The target is a thioesterase domain-containing protein from Emericellopsis.

Target sequence: MTADTITHEARSHHLQAVRQRLISNAPLYNFLLSPSTIVRSSAGEVVLHLPLDACHVNSRGTVHGAVSSAIVDFSTGLAIASHDLRDTTGASVDMHVSYLGTAKVGDTLEIVATAEKVGGSMAFTNCKINRIDGDDRVPVSMGRHTKFVKIGQKKPEEKNQG

Starting nanobody, numbered sequentially rather than by an antibody scheme: QVQLVESGGGLVQAEGSLRLSCLVSGDVPTVTEIGWYRQAPGKQREFVARIIALGKITYADSVRGRFTISKDNSKKTLYLQMGSLQPEDTAVYYCRLLAERTYWGQGTQVTVSS

Here is the predicted structure of the unmutated complex.
């Protein structure tokens, strides 16, 4: 477990960097998801919190389906990055989102994104989006996301001359 | 251990004011938000106000314009300034800190008489 502890810190640091790059490079992510926090991660899994505000809800005060789709898109990319610390998260092949319940301003979402399989060319991911209610987690939406990914790679500066 | 201790509750007449305090002790490495919730007799606990990690503040519609949430990081204290109080604001008020898990204070009673 000592090696896992050291790797855990590196994974956390890497995921914060990937998150920040995604937010900085996409106005959509910046607008909707900059309030999110990564609260834990492990190989192939990332858990985020997103406090809901006016930008996340429709005129009836409940979360937009499109916001759920944006969360799935964003978080599953982070899950792929958490798998092997890659810098890029690939391109969407397909995404399926089911809308299970509601959430409103004042609620906070817990987002659990998992990379179920990361192959040479394809990554298969899922995402569960719940409303936090004390110790309970109430389903809001769920998604599956298949991405075309490059074969895992390390940053250029990490390659040895040897 | 994170501990949250509320104070400042009491009995006040309608249209009056109170300031609640919540002292945060312990160490929580990643905080999503900190805020106030309340629970009136026979009702579910409801959101009042919160400050997220980036500093943005959100209020429930029922208190917007009457309540002000703030914090003092040097004192590790969260505040709720409550003005124009009405009997409907009568409740136990809870401080809540959300990180990987949820932490609650024991609550402080606010009673608004007509």
């Amino acid at each position: 477990m000592t090696a896992d502890t050291i790797t855990h810190e590196a994974r956390s640091h890497h995921l914060q960097a990937v998150r920040q790059r995604l937010i900085s490079n996409a106005p959509l992510y910046n607008f909707l998801l900059s309030p999110s926090t990564i609260v834990r991660s492990s190989a192939g899994e990332v858990v985020l919190h997103l406090p809901l505000d006016a930008c996340h809800v429709n005129s009836r005060g409940t979360v937009h389906g499109a916001v759920s789709s944006a969360i799935v898109d964003f978080s599953t990319g982070l899950a792929i990055a958490s798998h092997d610390l890659r810098d890029t998260t690939g391109a969407s092949v397909d995404m399926h989102v089911s809308y299970l319940g509601t959430a409103k301003v004042g609620d906070t979402l817990e987002i659990v994104a998992t990379a179920e399989k990361v192959g040479g060319s394809m990554a298969f991911t899922n995402c569960k989006i719940n409303r936090i209610d004390g110790d309970d987690r109430v389903p809001v939406s769920m998604g599956r996301h298949t991405k075309f990914v490059k074969i895992g790679q390390k940053k250029p500066e990490e390659k040895n001359q040897g | 251990q994170v501990q949250l201790v509320e104070s400042g509750g009491g009995l006040v007449q309608a249209e009056g004011s109170l300031r609640l305090s919540c002292l945060v002790s312990g160490d929580v490495p990643t905080v999503t938000e900190i805020g106030w919730y309340r629970q009136a007799p026979g009702k579910q606990r409801e959101f009042v106000a919160r400050i997220i990690a980036l500093g943005k503040i959100t209020y429930a519609d029922s208190v917007r314009g009457r309540f002000t949430i703030s914090k003092d990081n040097s004192k590790k204290t969260l505040y709720l300034q409550m003005g124009s109080l009405q009997p409907e604001d009568t409740a136990v008020y809870y401080c809540r800190l959300l990180a990987e898990r949820t932490y609650w204070g024991q609550g402080t009673q606010v009673t608004v008489s007509s």

All structures here are computed, and the effect of each swap is inferred from those predictions rather than measured.

The first step swaps the binder's glutamate 33 to aspartate, threonine 58 to serine and leucine 98 to aspartate. The predicted outcome is a large loss of affinity. In the starting design, Glu33 hydrogen-bonds to target Thr108, and Leu98 lies against target His49, Thr108 and Ile132. The variant cannot be placed reliably. A carboxylate in leucine's partly nonpolar niche is a plausible cause, though the three swaps cannot be separated.

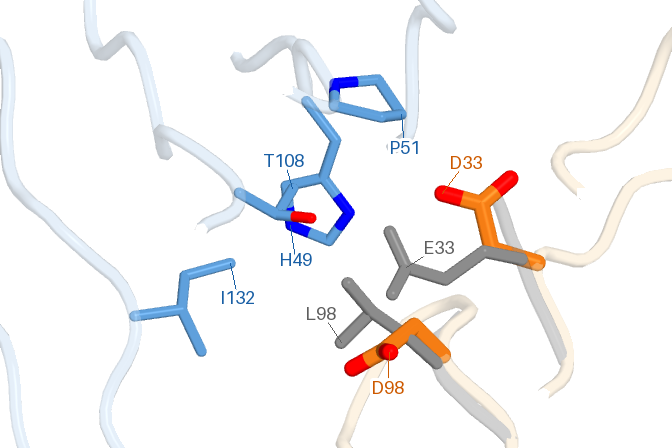
Leucine 98 to aspartate and glutamate 33 to aspartate, overlaid on the earlier pose, with old side chains gray, new ones orange and target His49, Pro51, Thr108 and Ile132 blue. These views use one predicted model apiece and draw its polar contacts as dashes; the description keeps to bonds found in a majority of the models.

With threonine 32 to leucine and arginine 50 to lysine, the binder is expected to bind far less tightly. Thr32 hydrogen-bonds to target His49, while Arg50 bonds to the target's Thr108 and the backbone of its Leu52, Gly106 and Asp107. No dependable pose emerges for the variant, but leucine lacks a hydroxyl, and lysine probably cannot reproduce the spread of bonds from a guanidinium group.

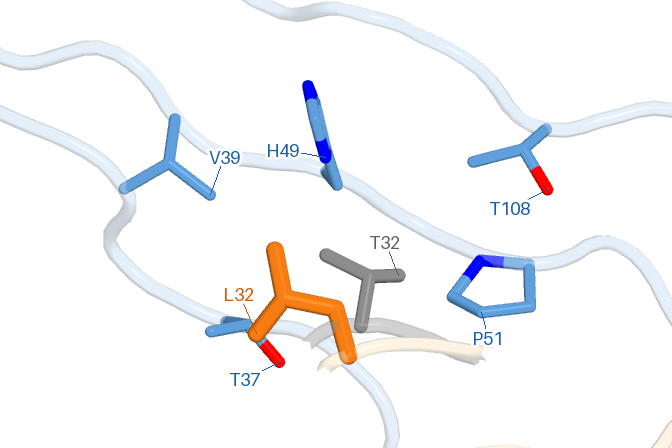
Threonine 32 to leucine, overlaid on the earlier pose beside target Thr37, His49 and Pro51.

With lysine 56 to tyrosine, threonine 58 to tyrosine and glutamate 100 to tryptophan installed, the nanobody is predicted to be a much inferior binder. The incumbent, still the starting design, has salt bridges from Lys56 to target Asp53 and from Glu100 to target Arg40. Trading those charges for bulky rings may explain why the variant finds no convincing position.

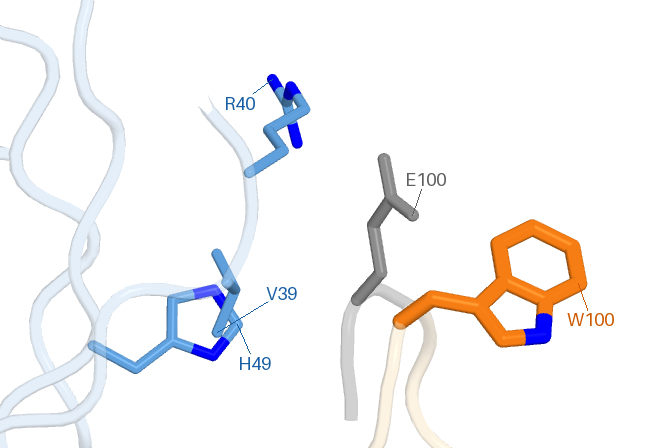
Glutamate 100 to tryptophan, with target Val39, Arg40 and His49.

The modeled complex suggests that swapping leucine 54 to asparagine, threonine 58 to asparagine and alanine 99 to serine tightens binding. Leu54 only grazes target Ser34 and Pro35, whereas Asn54 settles against Pro35. Binder position 58 stays peripheral, and Ser99 loses the backbone hydrogen bond that Ala99 makes to target His49. The closer fit at 54 may be what helps, although no variant isolates it. All three swaps enter the new incumbent.

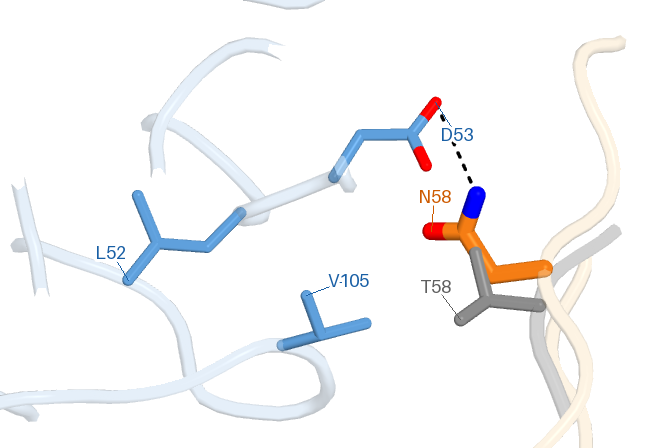
Threonine 58 to asparagine, with target Leu52, Asp53 and Val105.

A variant with threonine 30 to tyrosine, asparagine 58 to glycine and leucine 98 to glycine may well bind far less tightly than the incumbent, by this prediction. Thr30 and Asn58 make only glancing contacts, but glycine at 98 removes the side chain covering target His49, Thr108 and Ile132. Glycines could also loosen the backbone, though the pose is too uncertain to tell.

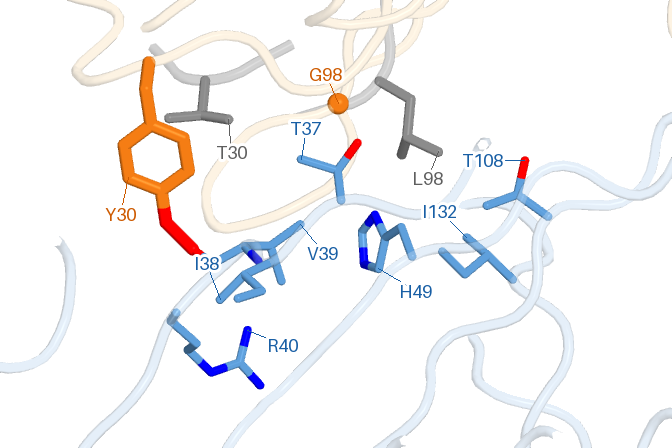
Leucine 98 to glycine and threonine 30 to tyrosine, with target Thr37, Ile38, His49, Thr108 and Ile132.

For arginine 50 to isoleucine, asparagine 54 to tyrosine and threonine 102 to serine, the prediction is a steep drop in affinity. Isoleucine's side chain cannot supply Arg50's hydrogen bonds, and tyrosine may crowd target Pro35, where Asn54 rests. Thr102 only skims target Ile132 and Gly134. Without a trustworthy pose, the missing arginine is just the leading suspect.

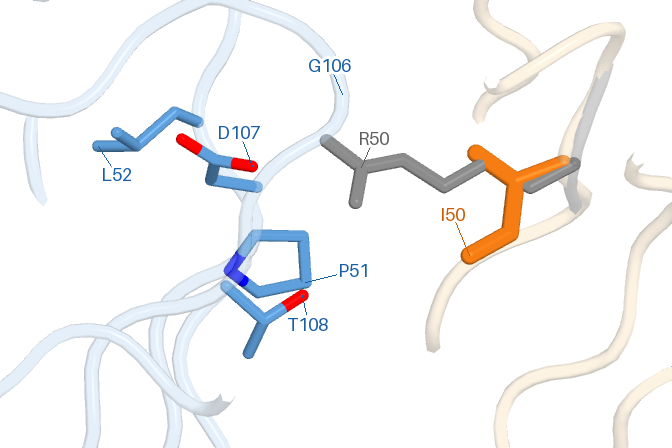
Arginine 50 to isoleucine, overlaid on the earlier pose among target Pro51, Leu52, Gly106, Asp107 and Thr108.

With isoleucine 52 to phenylalanine, asparagine 58 to serine and serine 99 to threonine, the binder is expected to bind more tightly. Ile52 rests on target Pro51, while Phe52 spans target Pro35, Pro51 and Asp53, and aromatic faces generally pair well with proline rings. Ser58 gains a hydrogen bond to target Asp53, Thr99 restores the backbone bond to target His49, and binder Glu33 now also leans on Pro51. Any of these could contribute, and this variant becomes the incumbent.

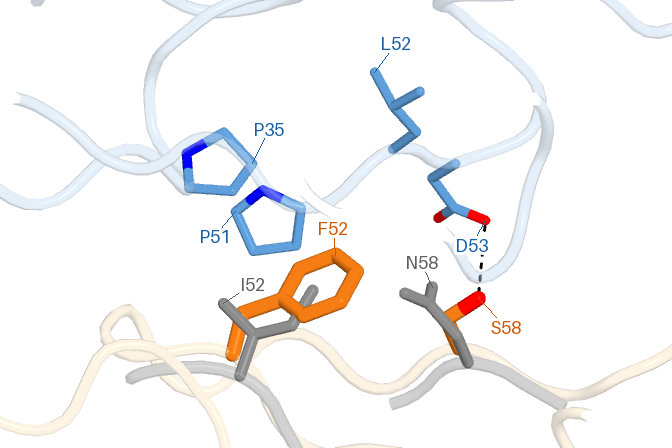
Isoleucine 52 to phenylalanine and asparagine 58 to serine, with target Pro35, Pro51, Leu52 and Asp53.

Once glutamate 33 to tyrosine, phenylalanine 52 to leucine and lysine 56 to arginine are installed, the computed result is a far poorer binder. Arginine keeps the charge facing target Asp53, but leucine gives up the ring against the prolines, and tyrosine may not fit where Glu33 bonds to target Thr108. The variant's placement is unresolved, so this reasoning rests on the old contacts.

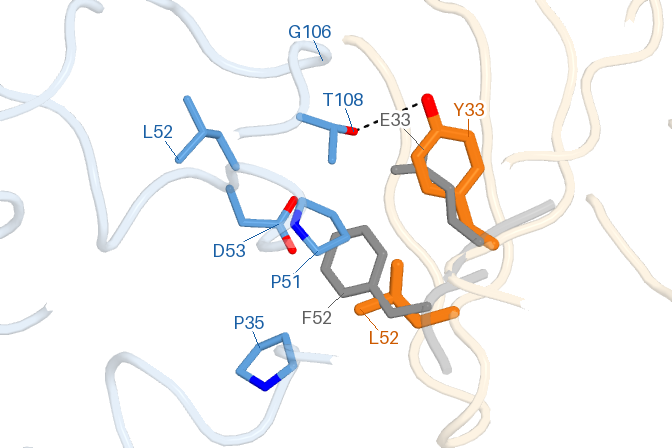
Phenylalanine 52 to leucine and glutamate 33 to tyrosine, with target Pro35, Pro51, Asp53 and Thr108.

Modeling suggests that phenylalanine 52 to lysine, alanine 53 to glycine and asparagine 54 to histidine together loosen binding greatly. Lys52 keeps contact with target Pro51 and forms a salt bridge to target Asp53, but leaves Pro35. His54 retains a bond to the backbone of target Ser34 and adds one to target Arg19. These new polar contacts, which compete with water, apparently do not repay what is lost.

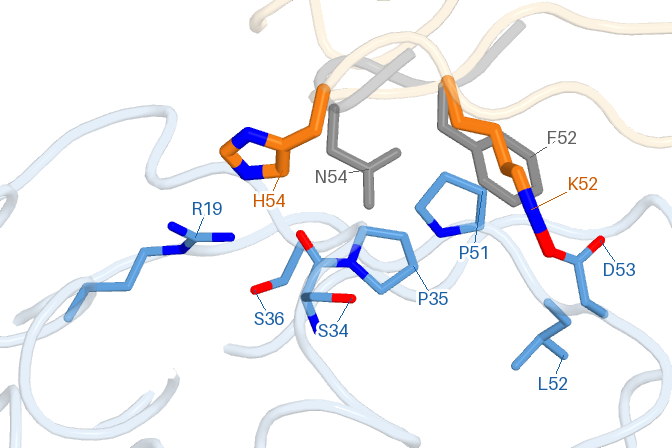
Phenylalanine 52 to lysine and asparagine 54 to histidine, with target Arg19, Ser34, Pro35, Pro51 and Asp53.

As modeled, the variant with alanine 53 to serine, isoleucine 57 to leucine and serine 58 to threonine may well bind much less tightly than the incumbent. Ser53 gains a hydrogen bond to target Thr37, Thr58 loses the one to target Asp53, and position 57 has no lasting contact either way. Binder Thr32 and Glu33 also slip off target Pro51, and binder Phe47 off target Gly106, so even conservative swaps seem able to unsettle packing elsewhere.

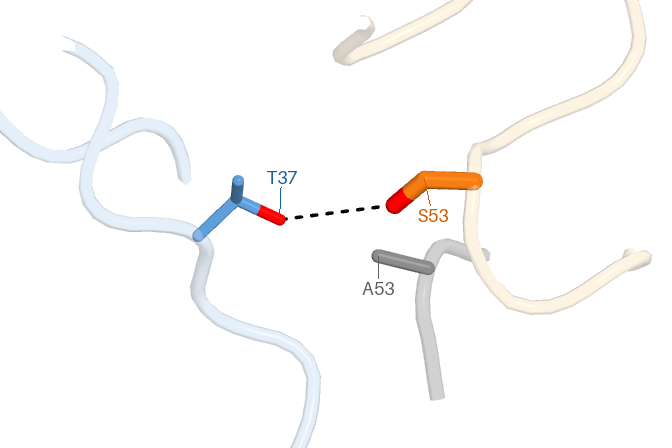
Alanine 53 to serine, beside target Thr37.

The next step takes phenylalanine 52 to asparagine, lysine 56 to arginine and serine 58 to arginine, and the predicted outcome is a loss of affinity. The binder shifts on the target. Asn52 leaves the prolines for the backbone of target Gly106, Arg56 keeps the salt bridge to target Asp53, and Arg58 pairs with target Asp107. Other contacts form too, but they seem not to make up for the packing that binder Thr32, Glu33, Phe47 and Phe52 provide in the incumbent.

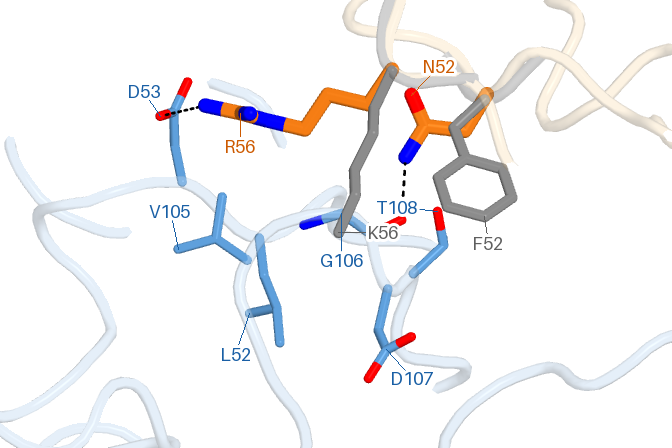
Phenylalanine 52 to asparagine and lysine 56 to arginine, with the old binder overlaid on the new pose near target Asp53, Val105, Gly106 and Asp107.

With phenylalanine 52 to tryptophan and alanine 53 to valine, binding is expected to be far weaker. Trp52 makes extensive contact, bonding to the target's Thr37 and Pro35 backbone and lying along its His49, Leu50, Pro51 and Thr108. Val53 also meets Thr37. However, binder Thr32 loses its packing against His49 and Pro51, and binder Glu33 against Pro51, which suggests that the added bulk displaces useful neighbors.

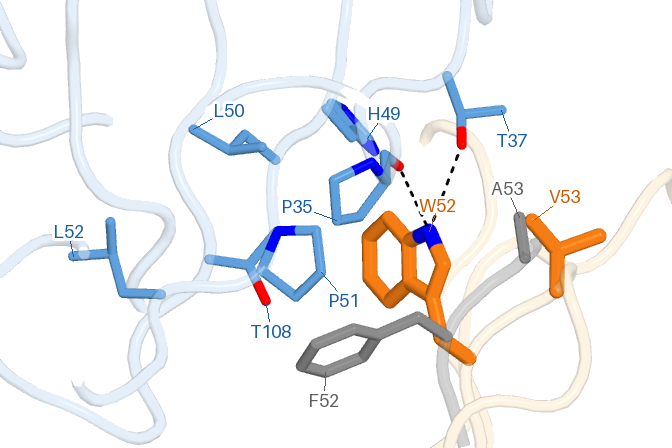
Phenylalanine 52 to tryptophan and alanine 53 to valine, with target Pro35, Thr37, His49 and Pro51.

Carrying glutamate 33 to glutamine and phenylalanine 52 to isoleucine, the nanobody is predicted to prove a much inferior binder. Gln33 still bonds to target Thr108, and Ile52 reaches both prolines, though not target Asp53. Binder Arg50 gains a salt bridge to Asp53 but loses its bond to Thr108, while binder Thr32 and Asn54 lose their proline packing. With gains and losses mixed, the contacts do not fully explain so large a drop.

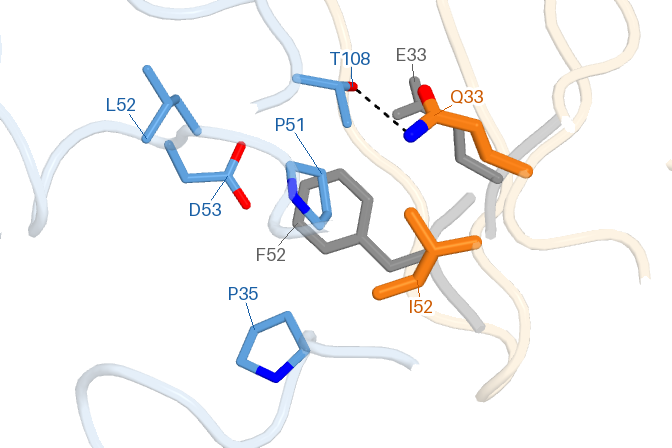
Phenylalanine 52 to isoleucine and glutamate 33 to glutamine, with target Pro35, Pro51, Asp53 and Thr108.

The model suggests that swapping arginine 50 to phenylalanine, phenylalanine 52 to leucine and leucine 98 to glycine sharply loosens binding. This removes at once the arginine's bonds to the target backbone, the ring on the prolines and the leucine against target Ile132. No credible pose results, in line with every earlier variant that replaces Arg50 or Leu98.

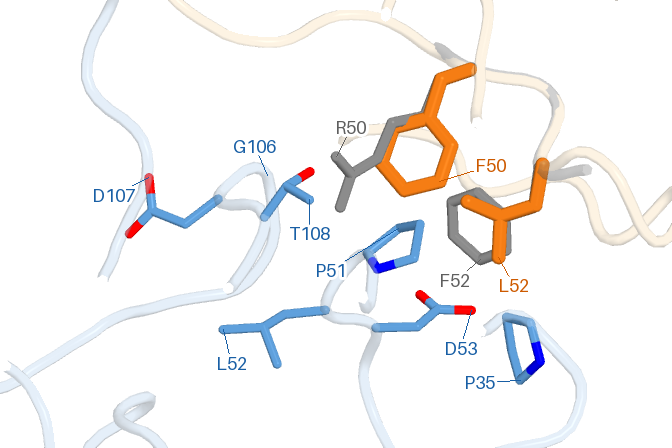
Arginine 50 to phenylalanine and phenylalanine 52 to leucine, overlaid on the earlier pose with target Pro35, Pro51, Gly106 and Thr108.

Taken on its own, the variant with arginine 96 to lysine and threonine 99 to serine may well bind more tightly than the incumbent, the prediction indicates. Arg96 brushes target Ile132, Lys96 makes no persistent contact, and Ser99 keeps the backbone bond to target His49. Elsewhere, binder Thr32 gains a hydrogen bond to target Thr37, and binder Glu33 comes off target Pro51. The swapped residues' own contacts do not explain the gain, which may be indirect. Both swaps are carried forward.

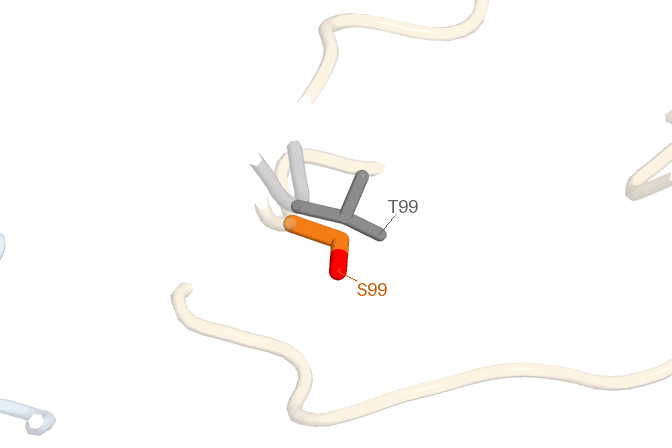
Threonine 99 to serine, with no target residue near enough to be drawn.

For isoleucine 34 to methionine and phenylalanine 52 to leucine, the computed outcome is a large loss of affinity. Neither residue at binder position 34 engages the target steadily, and Leu52 holds only target Pro51, giving up Pro35 and Asp53. The binder also loses Thr32's bond to target Thr37, Arg50's bond to the backbone of target Asp107 and Asn54's packing against target Ser34. The missing ring is the likelier cause, although methionine could disturb the nanobody from within.

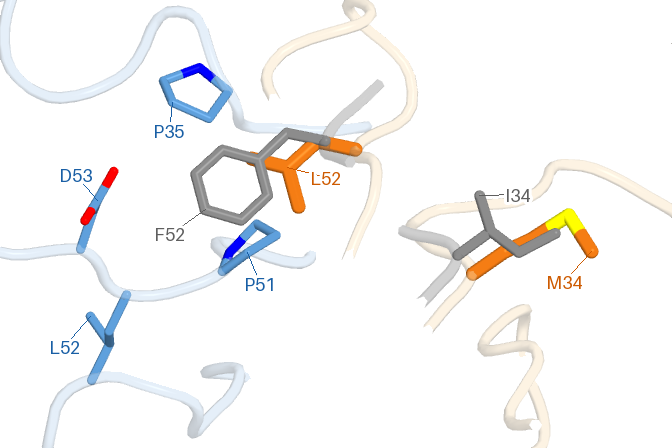
Phenylalanine 52 to leucine and isoleucine 34 to methionine, with target Pro35, Pro51, Leu52 and Asp53.

The best design is therefore the incumbent carrying isoleucine 52 to phenylalanine, leucine 54 to asparagine, threonine 58 to serine, arginine 96 to lysine and alanine 99 to serine. It is predicted to bind far better than the start, through a confidently modeled interface.

Final sequence: QVQLVESGGGLVQAEGSLRLSCLVSGDVPTVTEIGWYRQAPGKQREFVARIFANGKISYADSVRGRFTISKDNSKKTLYLQMGSLQPEDTAVYYCKLLSERTYWGQGTQVTVSS

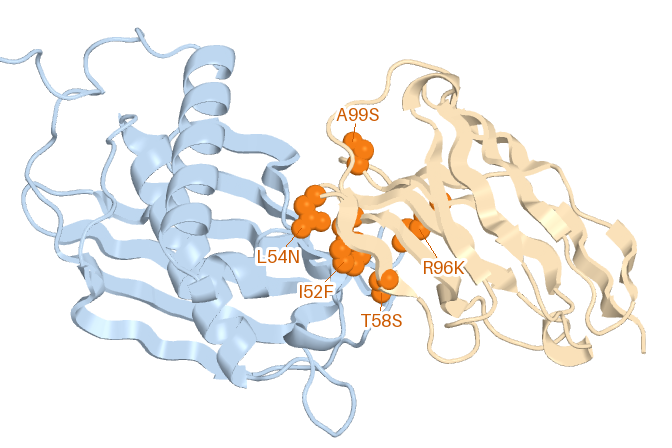
The whole final complex, with the target pale blue, the binder pale orange and side chains that differ from the start as orange spheres.

The predictions favor a binder built around Arg50, Phe52 and Leu98: a guanidinium to bond with the target's backbone and Thr108, a phenyl ring across its Pro35 and Pro51, and an aliphatic side chain against its His49, Thr108 and Ile132. Every variant replacing one of these fares worse, although each also carries other swaps.

Around that core, they favor modest polar side chains: Thr32 for target Thr37 and His49, Glu33 for target Thr108, Asn54 for target Ser34 and Pro35, and Ser58, beside the positive Lys56, for target Asp53. Ser99 bonds to target His49 through its own backbone, while the binder's framework Tyr37 and Phe47 meet the target around Gly106. The predictions disfavor aspartate or glycine at binder position 98, aliphatic, polar or larger substitutes for Phe52, bulky rings in place of the surrounding polar residues, and new hydrogen bonds or salt bridges that come at the cost of the packing around the target's prolines.